The target is an SRPBCC domain-containing protein from Bacteroidota, or possibly one domain of it: MKTQEITESTATESFEYSFESSKSPEEVFQVLMEIDQWWSGLHGETIAGESQKLNDEFAFRAGKGAHYSKQKLIEFLPNKRIGWQVLESNLSFLKDSSEWTDTKIGFDISEKEHGTLVTFTHEGLVPQFECYTSCAGAWTKYMENLEEKLT

The starting design, and first lead, is a 94-residue minibinder: SSELLERAEERMLNFLRRQLGVSEEDINELRKLLEKKLEKAKTIEEIKEAFKEIFLEGAEKAGLEEEDEEDIEEMNDFSMDFLLADLEAEEENQ

The two are predicted to dock like this:
């Protein structure tokens, strides 16, 4: 986080998690193209579909469908950026079960002298969302697991 | 706080209604049972157990069988983490 760029007294930034990897940008990018390499291992998740080229779509389910969302690959810059738009969502517990719809999930990959900076962002997932505490907590766990895998 | 507990209760009942198709009559019954259990709960662990017990009863009312127990348990574990996140965050800040 860059404190110099934050406007005074706002706390509305989207969820973000960054880590440094010992892997090359190419190795990181290849892992991120495999959704089950980073979005699994916590809640019996299933991934249906593909994410290999622009406009590929995949569906994510956790908790036997308690969380359903469908993502479309909309940003694909090899070794630099991969990103998805959430096309549909059903977070069954929420008052607005479609809260994730139209948000964006993505990774930025930046080359470093001795490794790779990986930044995960869920654009639109802000503290005002009903799910924020639980969704940010889950993302933190997924990203900690990914960090361990890539370090 | 009772506000966070009410929110968690509504979230669980929404799930049972929407995802598992539990009838509104059964939802009202489960709500009363949960509130009774929550009156007696003194720790976060007792609160989690109360929610788990009611969730499992709701799954049974929805017609899920014992042969589905692993799926129900997995669904319940996900649900508890999601339902009670705000309450757990509040407790850590005390």
């Amino acid at each position: 986080m860059k404190t110099q760029e934050i406007t005074e007294s706002t706390a509305t930034e989207s969820f973000e998690y960054s880590f440094e990897s010992s892997k090359s940008p190419e190795e990181v990018f290849q892992v991120l193209m495999e959704i089950d390499q980073w979005w699994s291992g916590l809640h019996g998740e299933t991934i249906a579909g593909e994410s290999q080229k622009l406009n590929d779509e995949f569906a994510f389910r956790a908790g036997k469908g308690a969380h359903y969302s469908k993502q479309k690959l909309i940003e694909f810059l090899p070794n630099k950026r991969i990103g998805w738009q959430v096309l549909e969502s059903n977070l069954s517990f929420l008052k607005d079960s479609s809260e994730w719809t139209d948000t964006k999930i993505g990774f930025d990959i930046s080359e470093k002298e001795h490794g790779t900076l990986v930044t995960f962002t869920h654009e639109g997932l802000v503290p005002q969302f009903e799910c924020y505490t639980s969704c940010a907590g889950a993302w933190t766990k997924y990203m900690e697991n990914l960090e361990e895998k890539l370090t | 706080s009772s506000e966070l507990l009410e929110r968690a209760e509504e979230r669980m009942l929404n799930f049972l209604r929407r995802q598992l198709g539990v009838s509104e009559e059964d939802i009202n019954e489960l709500r009363k049972l949960l509130e009774k259990k929550l009156e007696k709960a003194k720790t976060i662990e007792e609160i989690k157990e109360a929610f788990k017990e009611i969730f499992l009863e709701g799954a049974e009312k929805a017609g899920l069988e014992e042969e589905d127990e692993e799926d129900i348990e997995e669904m319940n574990d996900f649900s508890m983490d999601f339902l009670l996140a705000d309450l757990e965050a509040e407790e850590e800040n005390q």

The site on the target includes His43, Gly44, the stretch from Ala62 to His67, a loop carrying Ser92, Phe93 and Leu94, and a region running from Glu130 into a helix with Thr133 and Ser134. The binder meets it with helices 1 and 4. All structures and binding outcomes here are computed, not measured.

Is predicted binding better or worse with Arg11→Glu? This helix 1 arginine packs against target Phe93 and forms a salt bridge and backbone hydrogen bond with target Glu130.

Result: Worse. The glutamate only grazes target Phe93, Leu94 and Glu130. Placing a negative charge near Glu130 probably turns attraction into repulsion.

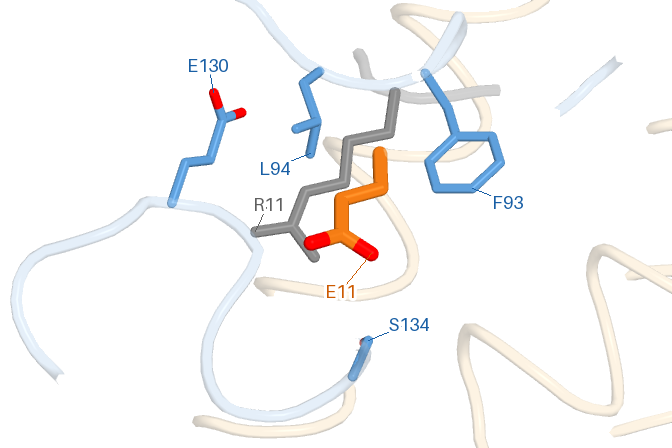
Arg11→Glu near target Phe93 and Glu130, with the old side chain gray, the new one orange and target residues blue. Dashes in these pictures mark polar contacts in a single prediction; the text counts only contacts that most of the models share.

Would you expect Phe78→Tyr to help? From helix 4, the phenylalanine contacts target His43, Ala62, Gly63, Ala66, His67 and Phe93.

Result: No, predicted engagement seems unaffected. Tyrosine keeps these contacts and adds a hydrogen bond to target His67, which may only repay the cost of taking its hydroxyl out of water. Phenylalanine stays.

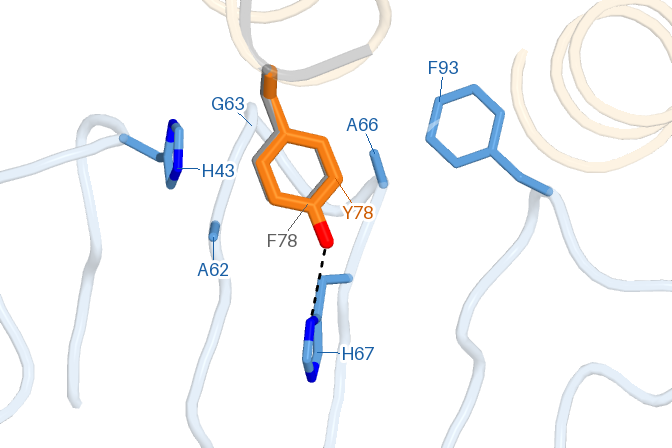
Phe78→Tyr among target His43, Ala66, His67 and Phe93.

Is the Gln19→Phe design predicted to bind less well than the current lead? The glutamine, on helix 1, rests against target Ser92.

Result: No, it is predicted to bind better and becomes the current lead. The ring lies against target Gly65 instead. Glycine leaves its backbone exposed, which likely suits a flat aromatic face.

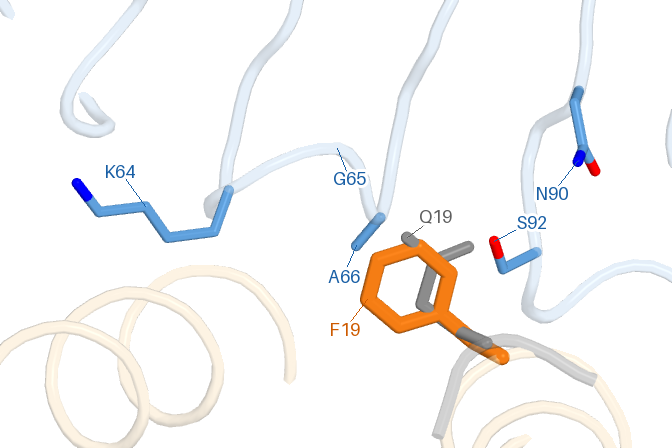
Gln19→Phe beside target Gly65, Ala66 and Ser92.

How does Arg11→Phe look for binding? In the current lead, the arginine touches target Phe93 and pairs with Glu130.

Result: Poor; modelled binding deteriorates. The ring meets target Phe93 and Ser134, but the binder adopts a different pose. Losing the polar link to target Glu130 may be responsible, though the shift makes this hard to judge.

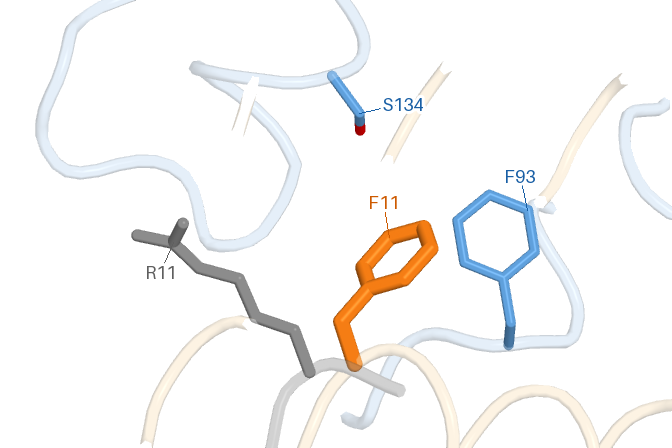
Arg11→Phe near target Phe93 and Ser134, with the old binder laid onto the new pose.

What does Leu83→Met do to binding? This helix 4 leucine leans on target Phe93.

Result: It leaves predicted binding about as is, so leucine stays. Methionine finds no steady partner, while binder Phe82 loses target Leu94 and Cys131 and binder Arg18 gains a hydrogen bond to the target Ser92 backbone. The leucine contact seems dispensable.

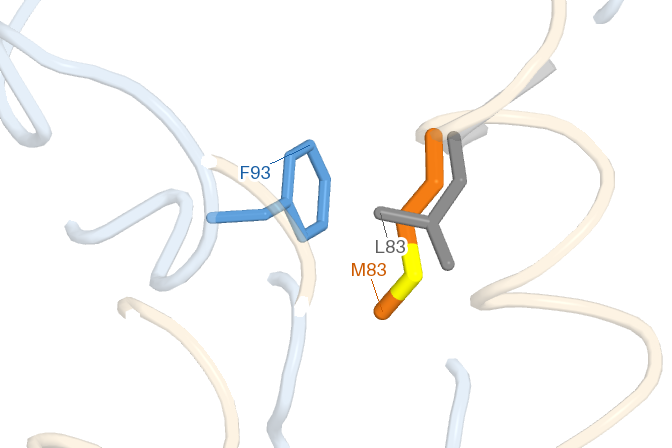
Leu83→Met beside target Phe93.

Does Phe19→Trp strengthen or weaken predicted binding? The phenylalanine covers target Gly65.

Result: It weakens it. Tryptophan keeps that contact and also reaches target Ala66, so lost contacts do not explain the decline. The larger ring may simply fit less comfortably.

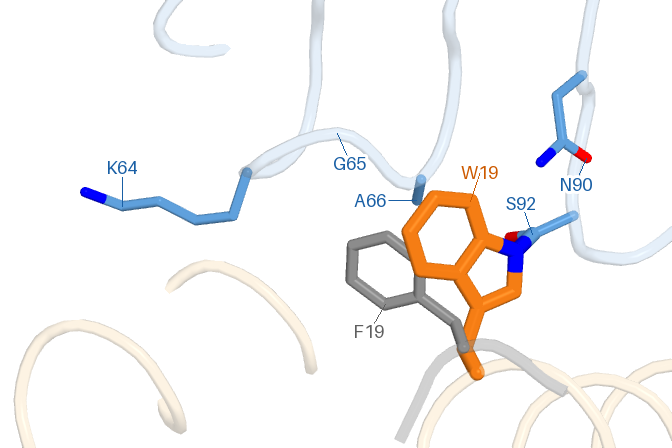
Phe19→Trp near target Gly65 and Ala66.

Should Asp71→Glu help the binder engage? The aspartate, on helix 4, packs against target Lys64 and forms a salt bridge with it.

Result: No, computed engagement is about the same, and aspartate stays. Glutamate still touches the lysine but loses the salt bridge, suggesting that this exact pairing is not essential.

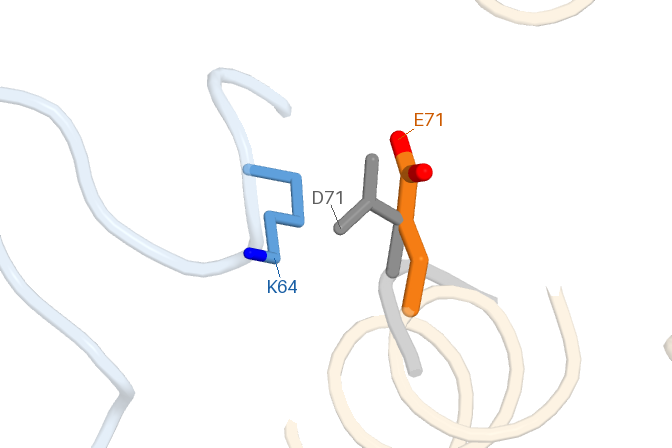
Asp71→Glu beside target Lys64.

Would Phe19→Ile, replacing the ring on target Gly65, bind less well than the current lead?

Result: Yes, less well in the prediction. Isoleucine touches target Ser92 instead, and on helix 4, Phe78 loses target His67 and Phe82 loses target Cys131. A branched side chain probably cannot cover the glycine as a flat ring does.

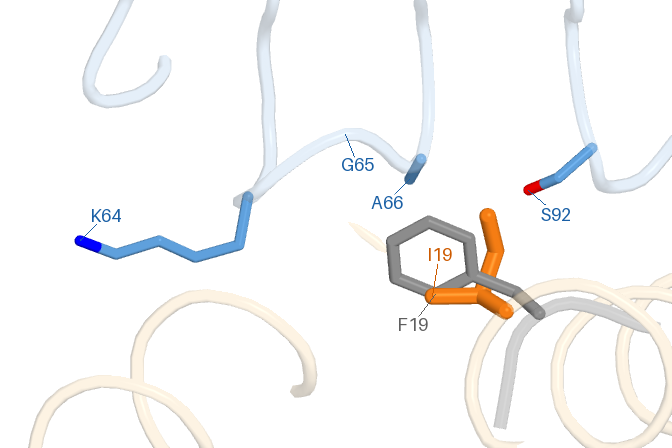
Phe19→Ile near target Gly65 and Ser92.

What is the outlook for Arg18→Trp? This helix 1 arginine hydrogen-bonds to the backbone of target Leu94.

Result: Poor; predicted binding declines. Tryptophan merely brushes Leu94, and although binder Phe82 gains a backbone hydrogen bond to target Ser134, the bulky ring seems ill suited to the edge of this loop.

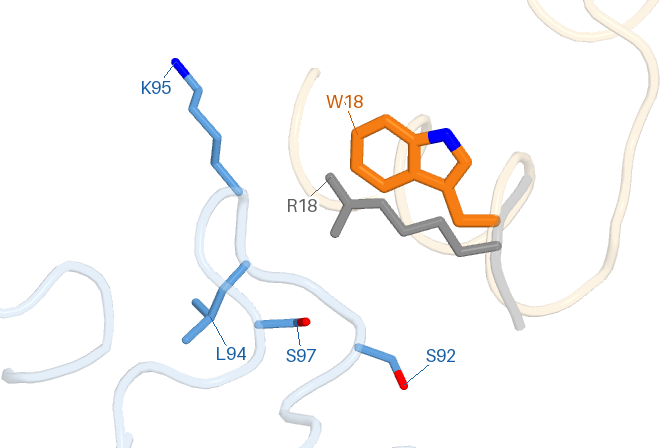
Arg18→Trp near target Ser92, Leu94 and Lys95.

How does Arg18→Asn, at the same link to target Leu94, change binding?

Result: It leaves modelled binding about where it was, and arginine stays. Asparagine hardly reaches target Ser92, and binder Phe82 again bonds to target Ser134. Both substitutions lose the Leu94 hydrogen bond, so tryptophan's penalty more likely comes from its bulk or nonpolar character.

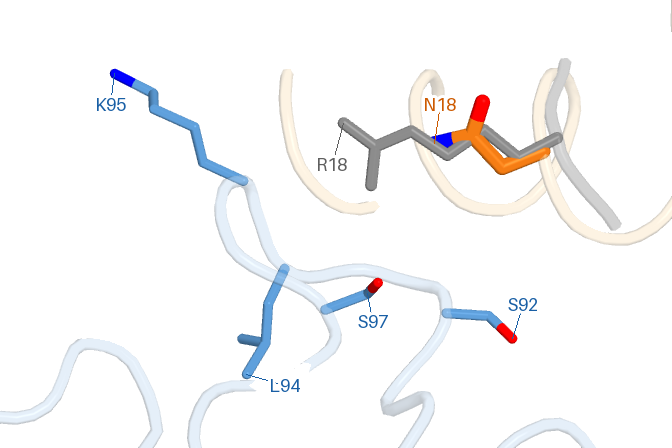
Arg18→Asn near target Ser92, Leu94 and Lys95.

Is binding better or worse with Ala85→Ser? The alanine, on helix 4, sits against target Thr133 and Ser134.

Result: Neither; predicted binding looks about equal, so alanine stays. Serine keeps both contacts and hydrogen-bonds to the side chain and backbone of target Ser134. These bonds may just replace ones made with water.

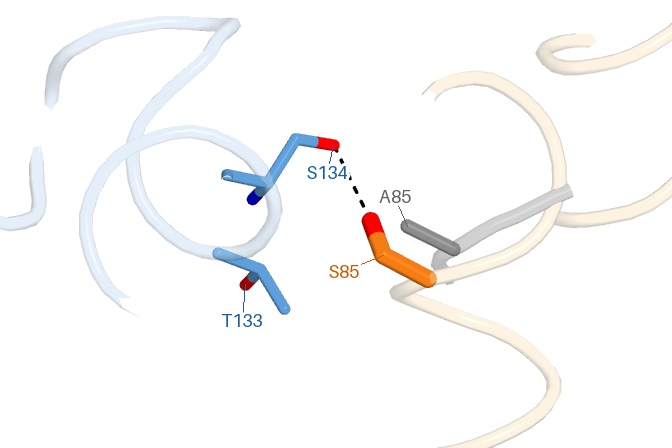
Ala85→Ser beside target Thr133 and Ser134.

Would you expect Asp71→Tyr to help, given that the aspartate pairs with target Lys64?

Result: No, it is expected to hinder engagement. Tyrosine touches the lysine without a salt bridge. Glutamate loses that bridge harmlessly, so the likelier problem is the added bulk or the missing negative charge.

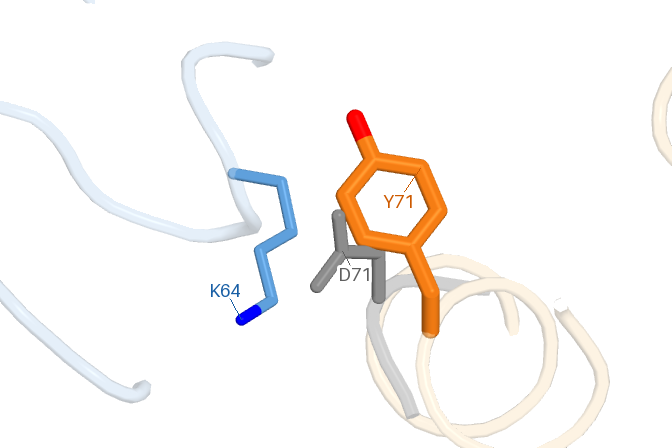
Asp71→Tyr beside target Lys64.

Does Arg11→Gln bind less well than the current lead, whose arginine contacts target Phe93 and forms a salt bridge with Glu130?

Result: No, it is predicted to bind far better and becomes the current lead. Glutamine stays against target Phe93 and hydrogen-bonds to Glu130, while binder Phe82 gains a backbone hydrogen bond to target Ser134. A compact neutral amide plausibly fits better than arginine and avoids glutamate's repulsion, though the contacts alone do not explain so large a gain.

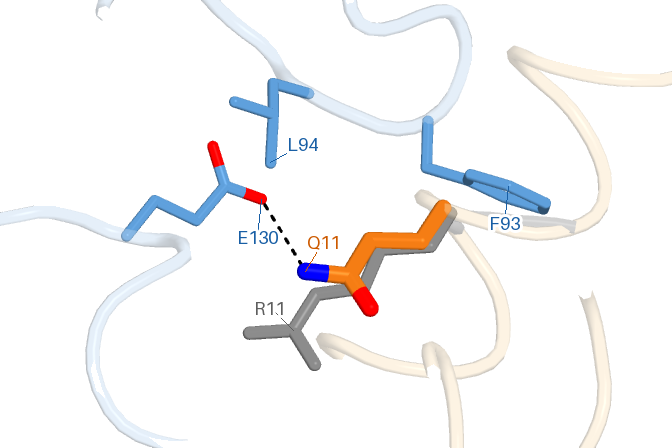
Arg11→Gln near target Phe93, Leu94 and Glu130.

How does Phe15→Leu look for binding? This helix 1 ring lies against target Ala66 and Phe93.

Result: Promising; predicted binding improves, making this the current lead. Leucine keeps only target Ala66. Binder Ser79 loses target Phe93, and binder Phe82 trades target Leu94 and Cys131 for Cys135 and Ala138. The smaller nonpolar side chain may let helix 4 settle more favorably.

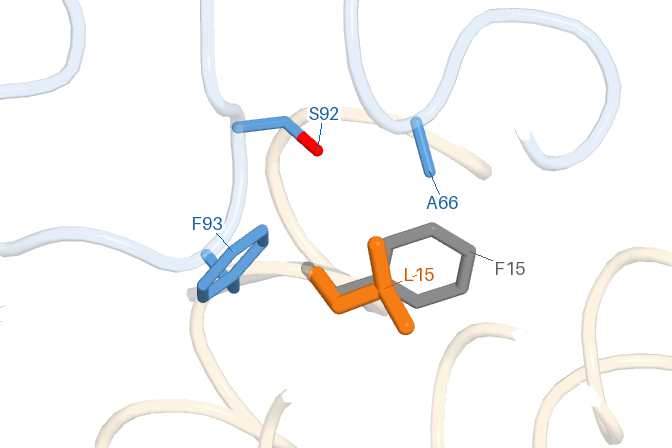
Phe15→Leu near target Ala66, Ser92 and Phe93.

What does Leu15→Asn do to binding, given that the leucine rests on target Ala66?

Result: It severely erodes predicted binding. Asparagine touches target Phe93 instead, and binder Phe82 loses target Ala138. The two side chains are similar in size, so the likely cost is a polar amide in a nonpolar spot, perhaps compounded by asparagine's poor fit in helices.

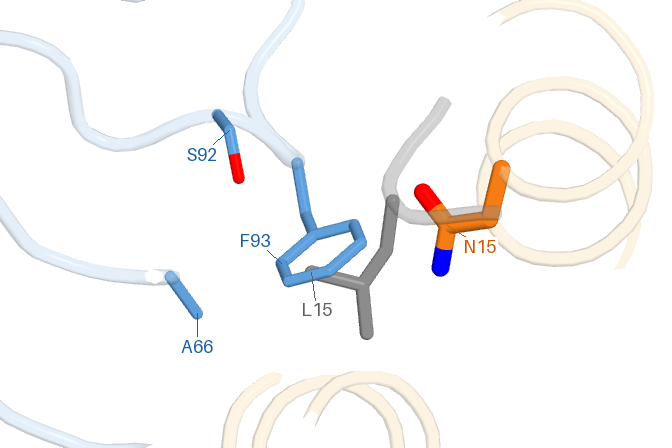
Leu15→Asn near target Ala66, Ser92 and Phe93.

Is the Glu25→Lys design predicted to hold the target more tightly or more loosely than the current lead? The glutamate, on helix 2, has no steady contact with the target.

Result: Neither; computed binding is about equal, and glutamate stays. Lysine makes no steady contact either, so the reversed charge is probably too distant to matter.

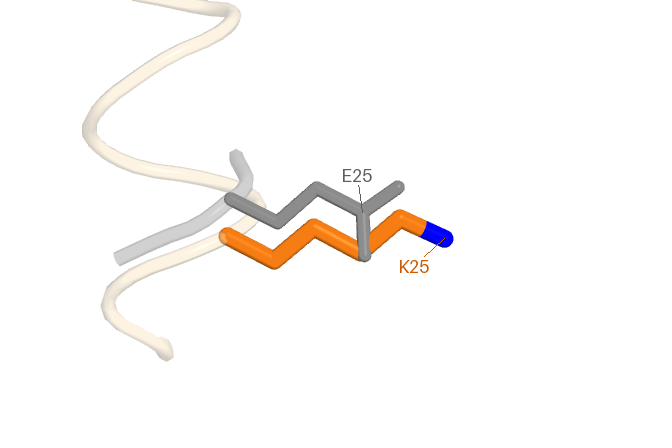
Glu25→Lys, with no target residue close enough to draw.

Should Glu6→Gln help engagement? This helix 1 glutamate has no lasting partner on the target.

Result: No, predicted engagement seems unaffected, and the substitution is not kept. Glutamine also stays clear of the target, which likely explains the indifference.

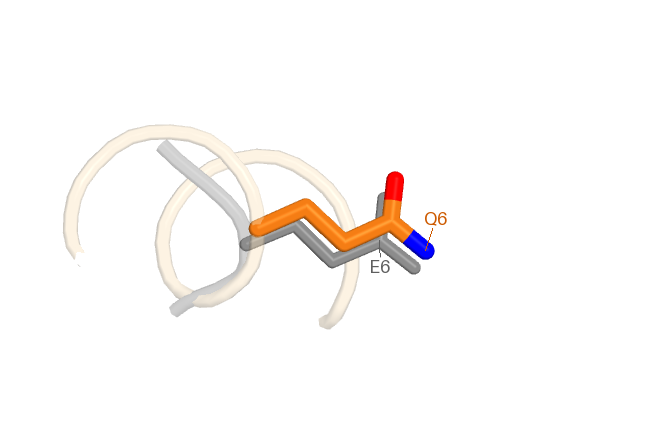
Glu6→Gln, with no target residue near enough to show.

Would Asp81→Glu bind less well than the current lead? The aspartate, on helix 4, touches target His43 and hydrogen-bonds to it.

Result: Yes, it is predicted to bind less well. Glutamate still touches His43 but trades the hydrogen bond for a salt bridge with target Lys141. Binder Phe82 leaves target Ala138 and returns to Leu94 and Cys131. The shorter acid seems to hold this helix in a better position.

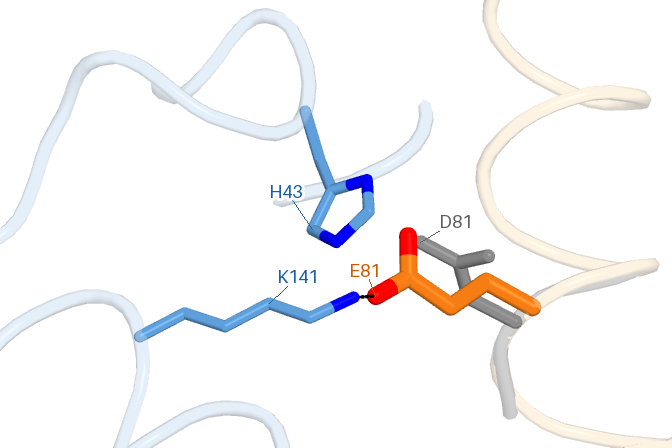
Asp81→Glu near target His43 and Lys141.

The best design overall carries Arg11→Gln, Phe15→Leu and Gln19→Phe. It is predicted to bind far better than the start, with a confidently modelled interface: SSELLERAEEQMLNLLRRFLGVSEEDINELRKLLEKKLEKAKTIEEIKEAFKEIFLEGAEKAGLEEEDEEDIEEMNDFSMDFLLADLEAEEENQ

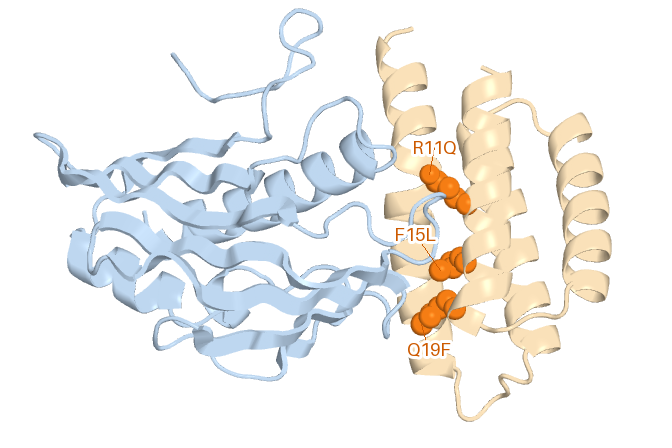
The whole final complex, with the target pale blue, the binder pale orange and side chains that differ from the start as orange spheres.

What does this target want from a binder? On helix 1, the predictions favor a neutral amide at position 11 beside target Phe93 and Glu130, a medium nonpolar side chain at 15 against target Ala66, and phenylalanine at 19 over target Gly65. Position 18 accepts arginine or asparagine.

On helix 4, they favor an aromatic ring at 78, aspartate at 81 for target His43, and an acid at 71 near target Lys64. Binder Phe82 also makes broad contact, and binder Glu74 and Asp86 bond to target Lys64 and Thr133, though none of the three is tested by substitution.

The predictions argue against glutamate or phenylalanine at binder position 11, asparagine at 15, tryptophan at 18 or 19, isoleucine at 19, tyrosine at 71 and the longer acid at 81. Extra hydrogen bonds at 78 and 85 bring no clear predicted gain, so fit and suitable polarity appear to matter more than added contacts.